Nanobody substitutions against a DUF7352 domain-containing protein

The target was a DUF7352 domain-containing protein from Pseudomonadota.

Target sequence: MRIWKFPLVVTDRQSVLMPAGANLLDVQMQGDECCLWALCDEKAPLSTRHLAMYGTGNPMPDNPGKYVATFQMRGGSLVFHAFESPDLTYTGH

Starting nanobody, numbered sequentially along the chain: QVQLQESGGGLVQAGGSLRLSCAVSGITFSEADMYWYRQAPGKQRELVAIIDDEGTTNYADSAKGRFTISRDNTKNTVYLQMDNLKPEDTAVYYCNAQYEDDMYWGQGTQVTVSS

In silico complex, binder last:
């Protein structure tokens, strides 16, 4: 197990490939780079995780998924809230 | 001060092979985790392969069975052997190093796979 860092884009939706079962820890700006830290099993196969970012005051869906982090840009004038989108691969049947 | 220099990109026909190299200086390479990313036009940068400091490898599904990441700590170099290339593999390929909670990028090398 180790903590790895993954580059993000500041955008509404994105996919990130990381070791399966990774525990998402935080999202922060390091300089101009948006970074996601996750606790990873380095031996686990890679799988896709889905993130959504919302600005403060923006409308939210009824099920936004699991909260990950709140981070700031431009000295705090832009504030975003990162969520892990719900798993849509299961239909319940 | 820290430098990552990719090489080995180019134009190749579908089904062909290329070997990418990334030479690293300015860090203790044997302690770095090394990554290959790629970015196709109009798409987000995506992870292709990982090799950690102990030599453990991992691959995106799109790369499994076709691409091989390796490292040579005596030459401070990470490699990506790409076989059975497809037009969908066309992208700029970036070397990435993570060392002491810092993340370093190379400038990228263009890979173009023609049908």
């Amino acid at each position: 197990m180790r903590i790895w860092k993954f580059p993000l884009v500041v955008t509404d939706r994105q996919s990130v490939l990381m070791p399966a079962g990774a525990n998402l820890l935080d999202v922060q700006m390091q300089g101009d780079e948006c970074c996601l830290w996750a606790l990873c099993d380095e031996k686990a196969p890679l799988s896709t995780r889905h993130l959504a970012m919302y600005g403060t005051g923006n409308p939210m869906p009824d099920n936004p998924g699991k909260y990950v982090a709140t981070f700031q840009m431009r000295g705090g004038s832009l504030v975003f809230h990162a969520f892990e989108s719900p798993d849509l691969t299961y239909t319940g049947h | 001060q820290v430098q990552l220099q990719e090489s080995g990109g180019g134009l190749v026909q579908a089904g062909g092979s290329l070997r990418l190299s990334c030479a690293v200086s300015g860090i203790t390479f044997s302690e770095a985790d090394m990554y290959w990313y790629r970015q196709a036009p109009g798409k987000q940068r995506e992870l292709v392969a990982i090799i950690d400091d102990e030599g453990t490898t991992n691959y995106a599904d799109s790369a499994k069975g076709r691409f091989t990441i390796s490292r040579d700590n005596t030459k401070n170099t990470v490699y990506l052997q790409m076989d059975n290339l497809k037009p969908e593999d066309t992208a700029v390929y970036y070397c990435n190093a993570q060392y002491e909670d810092d993340m370093y990028w190379g400038q990228g090398t263009q890979v173009t796979v023609s049908s």

All structures here were computer models, and all effects on binding were predicted by evaluating the modelled interfaces, with nothing measured.

1. The Q98E variant was evaluated, and the predicted verdict was detrimental. In the starting nanobody, Gln98 of CDR3 lay against the target's Lys5 and hydrogen-bonded to its backbone. Glutamate might seem a natural partner for a lysine, but it lacks the amide NH2 with which glutamine can donate a hydrogen bond. That loss may have been the problem, although the variant could not be placed reliably enough to tell.

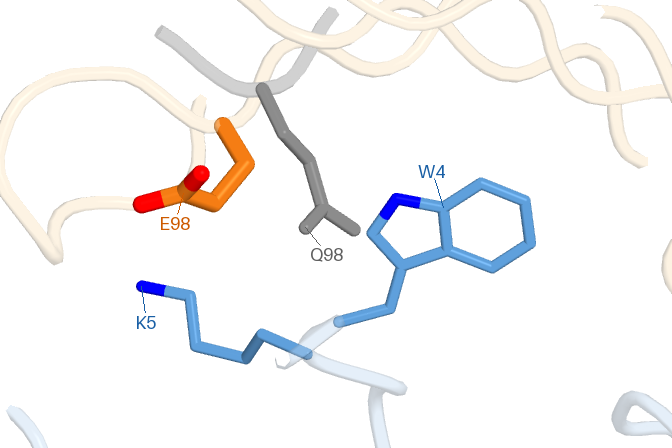
Q98E beside the target's Trp4 and Lys5, with the old side chain in gray, the new one in orange and the target's residues in blue. Throughout, dashed lines are the polar contacts of just the one model drawn; the description keeps to bonds found in a majority of the models.

2. E54R in the binder was predicted to be about on par with the incumbent, still the starting design. Glu54, in CDR2, only grazed the target's Arg2. Arginine formed a salt bridge with the target's Glu42, but it also brought a positive charge close to Arg2. The attraction and repulsion plausibly cancelled, and the substitution was not kept.

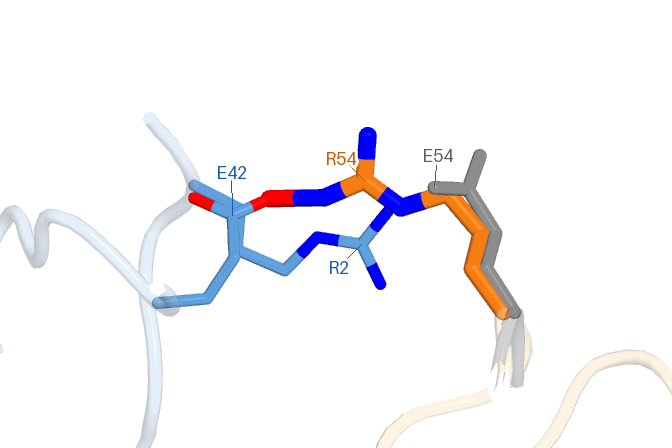
E54R with the target's Arg2 and Glu42.

3. Per the model, M103D probably lowered affinity for the target by a large margin. Met103 in CDR3 had rested against the target's Lys5, Pro7 and Glu33. Aspartate is much shorter and carries a charge, so it would be a poor cover for a proline ring and the aliphatic stems of the other two residues. This was an inference from the old contacts, since no dependable binding mode emerged for the variant.

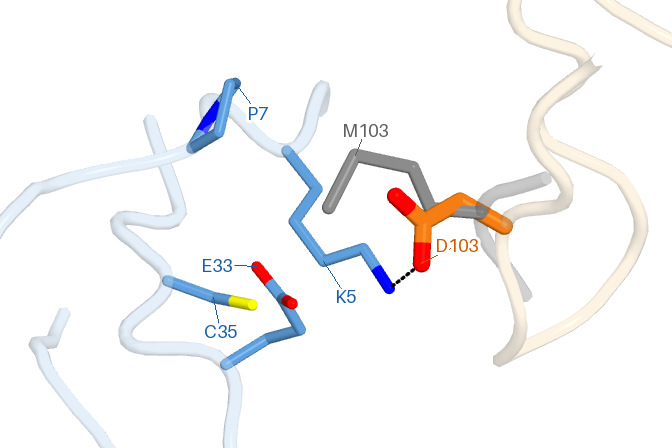
M103D with the target's Lys5, Pro7, Glu33 and Cys35.

4. M103R was expected to weaken the complex greatly. Arginine has the reach that aspartate lacks and could in principle pair with the target's Glu33, but it would also put a positive charge beside the target's Lys5. Its position on the target remained uncertain. With both charges faring badly, methionine's nonpolar character looked like the useful property.

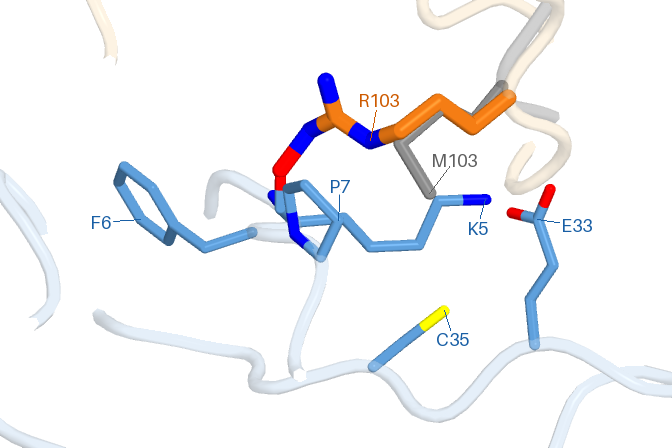
M103R with the target's Lys5, Phe6, Pro7, Glu33 and Cys35.

5. M103S was likely, relative to the incumbent, highly detrimental to binding. Serine is neutral, so an unwelcome charge could not be the whole story at this position. A small polar side chain would probably leave bare the target surface that methionine had covered around Lys5 and Pro7, though again the modelling gave no trustworthy arrangement to inspect.

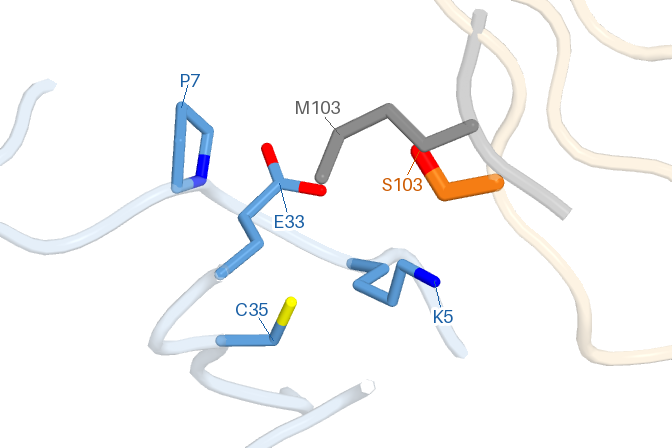
M103S with the target's Lys5, Pro7, Glu33 and Cys35.

6. For the D33L variant, the computed verdict was detrimental. The binder's Asp33, in CDR1, made a salt bridge with the target's Arg2, and it both touched and hydrogen-bonded to the target's Trp4. Leucine could offer the tryptophan a nonpolar surface but could replace neither polar interaction. That was a reasonable explanation, if unconfirmed, because the variant's docking was unresolved.

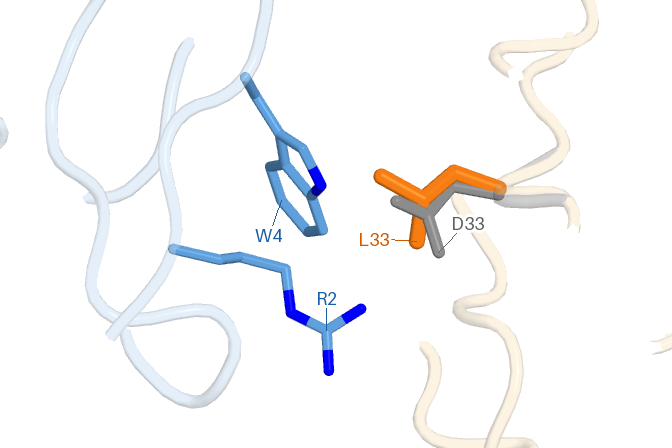
D33L, with the variant laid onto the earlier design's pose, beside the target's Arg2 and Trp4.

7. Y59W likely made a poorer binder than the incumbent, according to the prediction. Tyr59 in CDR2 had only a marginal contact with the target's Leu46, and the tryptophan variant yielded no convincing placement. The contacts did not explain why so peripheral a residue mattered.

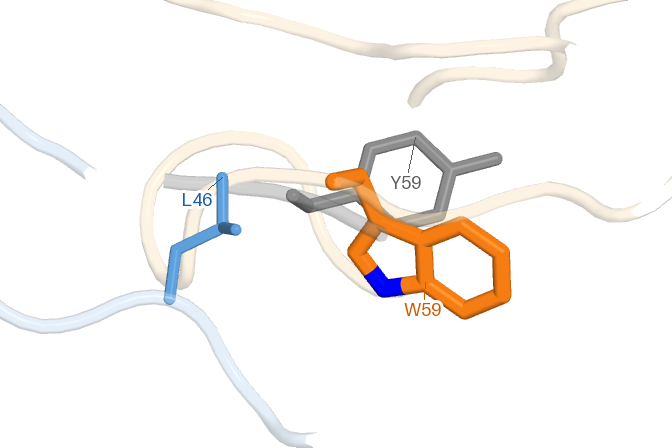
Y59W with the target's Leu46.

8. Per the model, D52T probably boosted affinity for the target. Asp52 in CDR2 had held its negative charge close to the target's Glu42. Threonine removed that pairing of like charges and nestled against the target's Arg2, Trp4 and Glu42, while the binder's Tyr35 gained a hydrogen bond to Trp4. Relief of repulsion and a closer fit could both have contributed. This design became the incumbent.

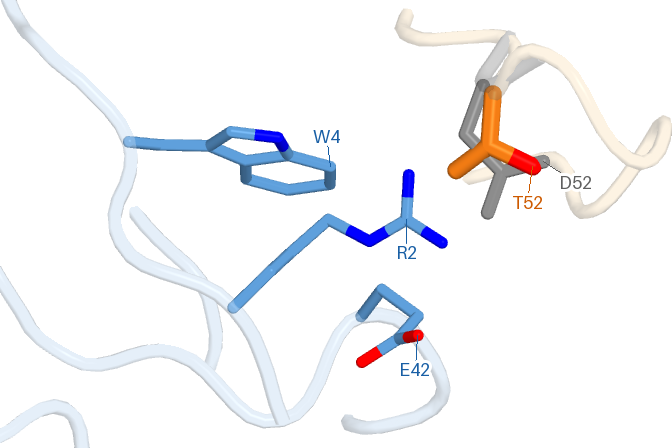
D52T with the target's Arg2, Trp4 and Glu42.

9. N58L, added to D52T, was expected to strengthen the complex. In the incumbent, Asn58 of CDR2 hydrogen-bonded to the backbone of the target's Glu42 and Ala44 and leaned on its Leu46. Leucine gave up those hydrogen bonds, kept Leu46, and made nonpolar contact with the target's Trp4, Pro19 and Glu42. The binder's Thr52 lost touch with Glu42 along the way. Covering this largely hydrophobic patch was apparently worth more than bonding to the loop beside it, and D52T/N58L was carried forward.

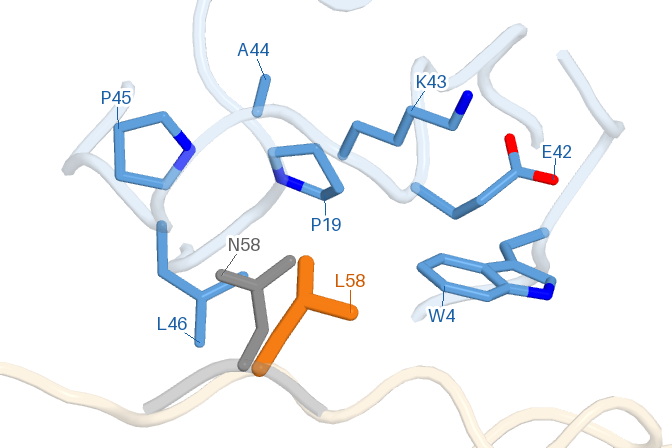
N58L with the target's Trp4, Pro19, Leu46 and the loop from Glu42 to Pro45.

10. T52Q was predicted to be strongly detrimental relative to the incumbent. Thr52 had sat against the target's Arg2 and Trp4. Glutamine kept Trp4 and reached Glu42, hydrogen-bonding to its backbone, but let go of Arg2. Nearby, the binder's Asp33 lost both its hydrogen bond and its close fit with Trp4, and the binder's Tyr35 lost its hydrogen bond to the same residue. The longer side chain seemed to have gained a bond for itself by unsettling its neighbours, which suggested that position 52 needed to be compact as well as neutral.

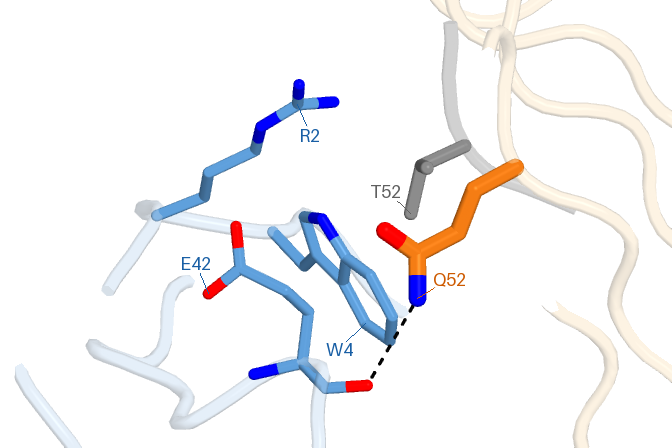
T52Q with the target's Arg2, Trp4 and Glu42.

11. The D53Y variant was assessed next, with a predicted verdict of detrimental. Asp53 in CDR2 formed a salt bridge with the target's Arg2, and tyrosine merely lay against that arginine. The binder's Tyr35 also stopped nestling against the target's Trp4, and its Leu58 drew away from the target's Pro19. An aromatic ring can sit well on arginine, but here it appeared to be no substitute for a complementary charge.

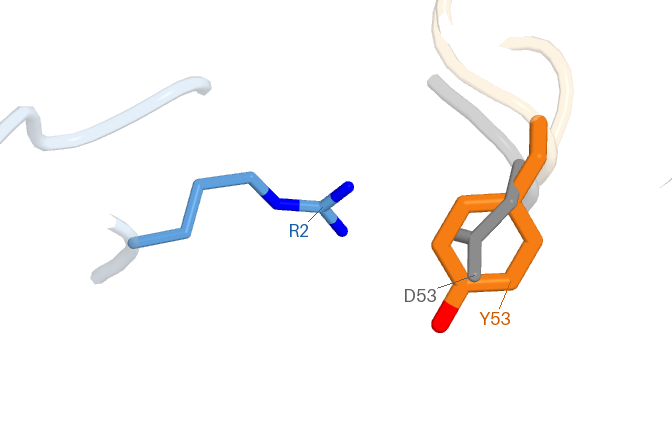
D53Y with the target's Arg2.

12. Y59F in the binder was modelled as roughly level with the incumbent. Phenylalanine brushed the target's Leu46 as lightly as tyrosine had, so the hydroxyl seemed dispensable. The binder's Thr52 lost contact with the target's Arg2, and Leu58 with the target's Pro19, at no evident net cost. Tyr59 was retained.

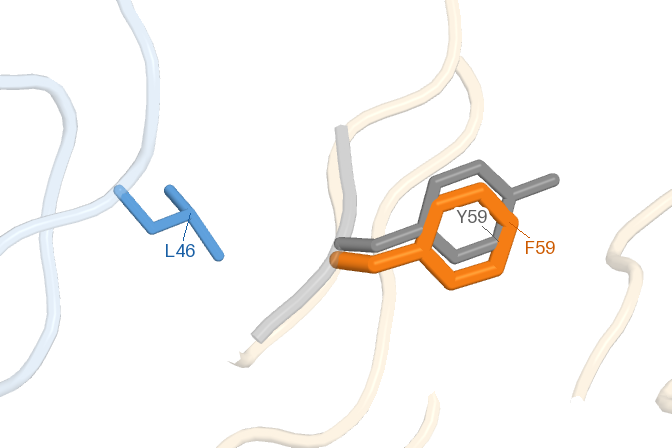
Y59F with the target's Leu46.

13. Per the model, D33L, this time made on D52T/N58L, probably lowered affinity sharply. Leucine still touched the target's Trp4, but the hydrogen bond to it and the salt bridge with the target's Arg2 were gone. The binder's Tyr35 lost its hold on Trp4, Thr52 parted from Arg2, and Glu54 came close to the like charge of the target's Glu42. A new contact between framework Gln44 and the target's Gln14 did not compensate. Together with design 6, this suggested that the carboxylate of Asp33 helped to anchor the surrounding residues.

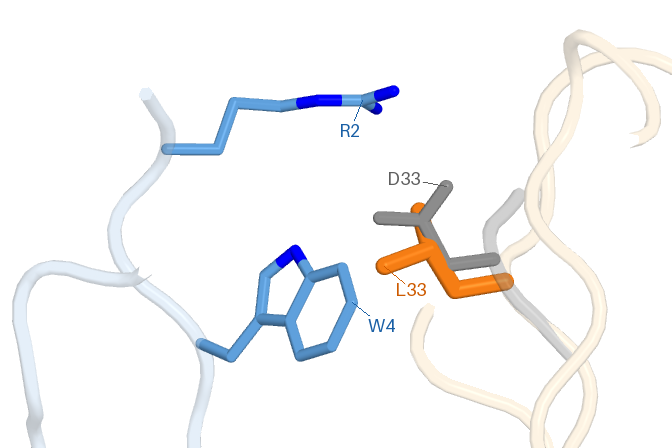
D33L with the target's Arg2 and Trp4.

14. M103E was expected to weaken the complex severely. Glutamate stayed against the target's Lys5 and even formed a salt bridge with it, but it lost methionine's contacts with the target's Pro7 and Glu33. The backbone hydrogen bond between the binder's Asp101 and Lys5 disappeared too. A new ion pair was apparently poor payment for the nonpolar cover and the seating of CDR3.

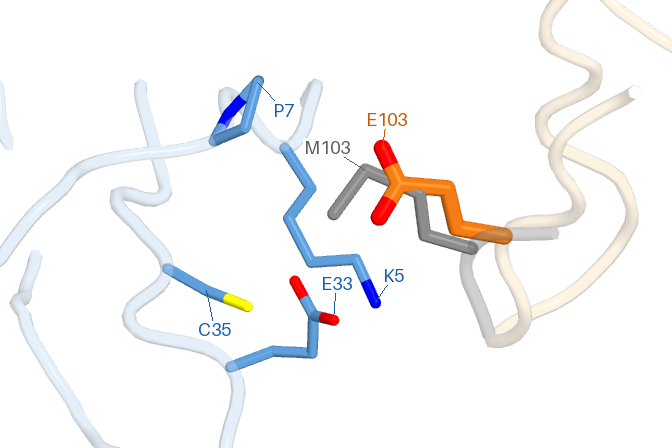
M103E with the target's Lys5, Pro7, Glu33 and Cys35.

15. M103S, repeated on D52T/N58L, was predicted to be detrimental relative to the incumbent, though less drastically than in design 5. Serine scarcely reached the target's Lys5 and missed its Pro7 and Glu33. The binder's Asp101 again lost its backbone hydrogen bond to Lys5, and Leu58 lost the target's Pro19. As with glutamate, removing methionine seemed to loosen the neighbouring part of CDR3.

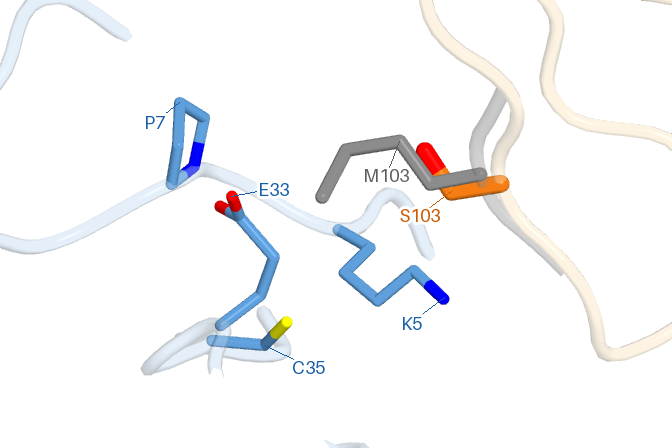
M103S with the target's Lys5, Pro7, Glu33 and Cys35.

16. The Y35F variant was evaluated, and the predicted verdict was highly beneficial. Tyr35 in CDR1 had both lain against the target's Trp4 and hydrogen-bonded to it, and phenylalanine kept only the ring contact. The binder's Thr52 regained the target's Glu42, while Glu54 moved near that same acid. Leu58 lost the target's Pro19, and Met103 lost the target's Pro7 and Glu33. These shifts did not account for so large a gain. One possibility was that burying the hydroxyl beside the tryptophan had cost more in desolvation than its hydrogen bond returned. The substitution was kept.

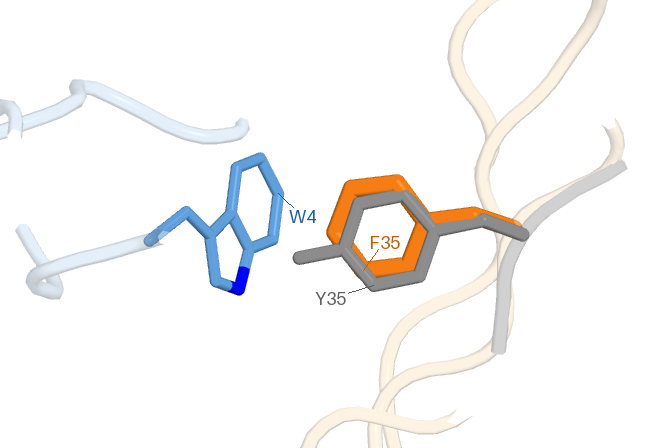
Y35F with the target's Trp4.

The best design overall was Y35F/D52T/N58L. It was predicted to bind far better than the starting nanobody, and its interface was modelled with confidence.

Final sequence: QVQLQESGGGLVQAGGSLRLSCAVSGITFSEADMFWYRQAPGKQRELVAIITDEGTTLYADSAKGRFTISRDNTKNTVYLQMDNLKPEDTAVYYCNAQYEDDMYWGQGTQVTVSS

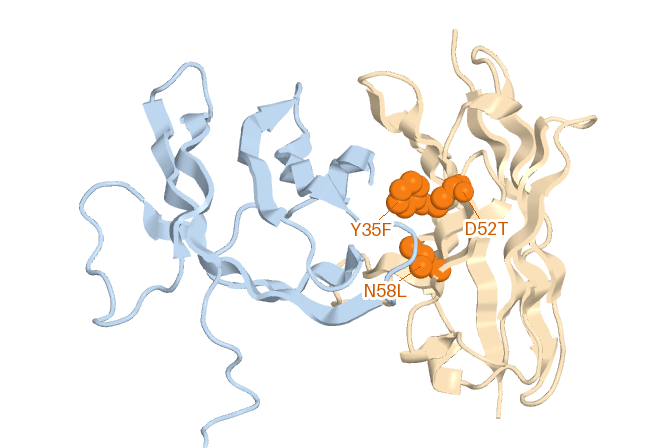
The whole final complex, with the target in pale blue, the binder in pale orange and the side chains that differ from the start as orange spheres.

The predictions favored a snug, largely nonpolar surround for the target's Trp4, supplied by the binder's Phe35, Ile50, Thr52 and Leu58. Position 35 did best with an aromatic ring lacking the hydroxyl, position 52 with a compact neutral residue, and position 58 with an aliphatic one that also reached the target's Leu46. At the target's Arg2, they favored acidic partners: the binder's Asp33, which also hydrogen-bonded to Trp4, and Asp53. Glu54 bridged to Arg2 as well in the final model, although reversing its charge had made little difference in the starting design.

Along the target's Lys5, the predictions favored a neutral amide at binder position 98 and a long, nonpolar methionine at 103, with Asp101 making a backbone hydrogen bond. Every replacement for Met103 fared worse, even though it touched only Lys5 in the final model. Framework residues completed the interface, Tyr37 and Trp105 against the target's Pro7 and Leu47 against its Leu17 and Leu46, but these were never varied.

The changes to avoid, on these predictions, were an acid or a long side chain at 52, loss of the acids at 33 and 53, glutamate at 98, a charged or small polar residue at 103, and tryptophan at 59. A new hydrogen bond or salt bridge was not enough by itself, and the favored designs twice gave up hydrogen bonds for a more hydrophobic side chain beside the target's Trp4.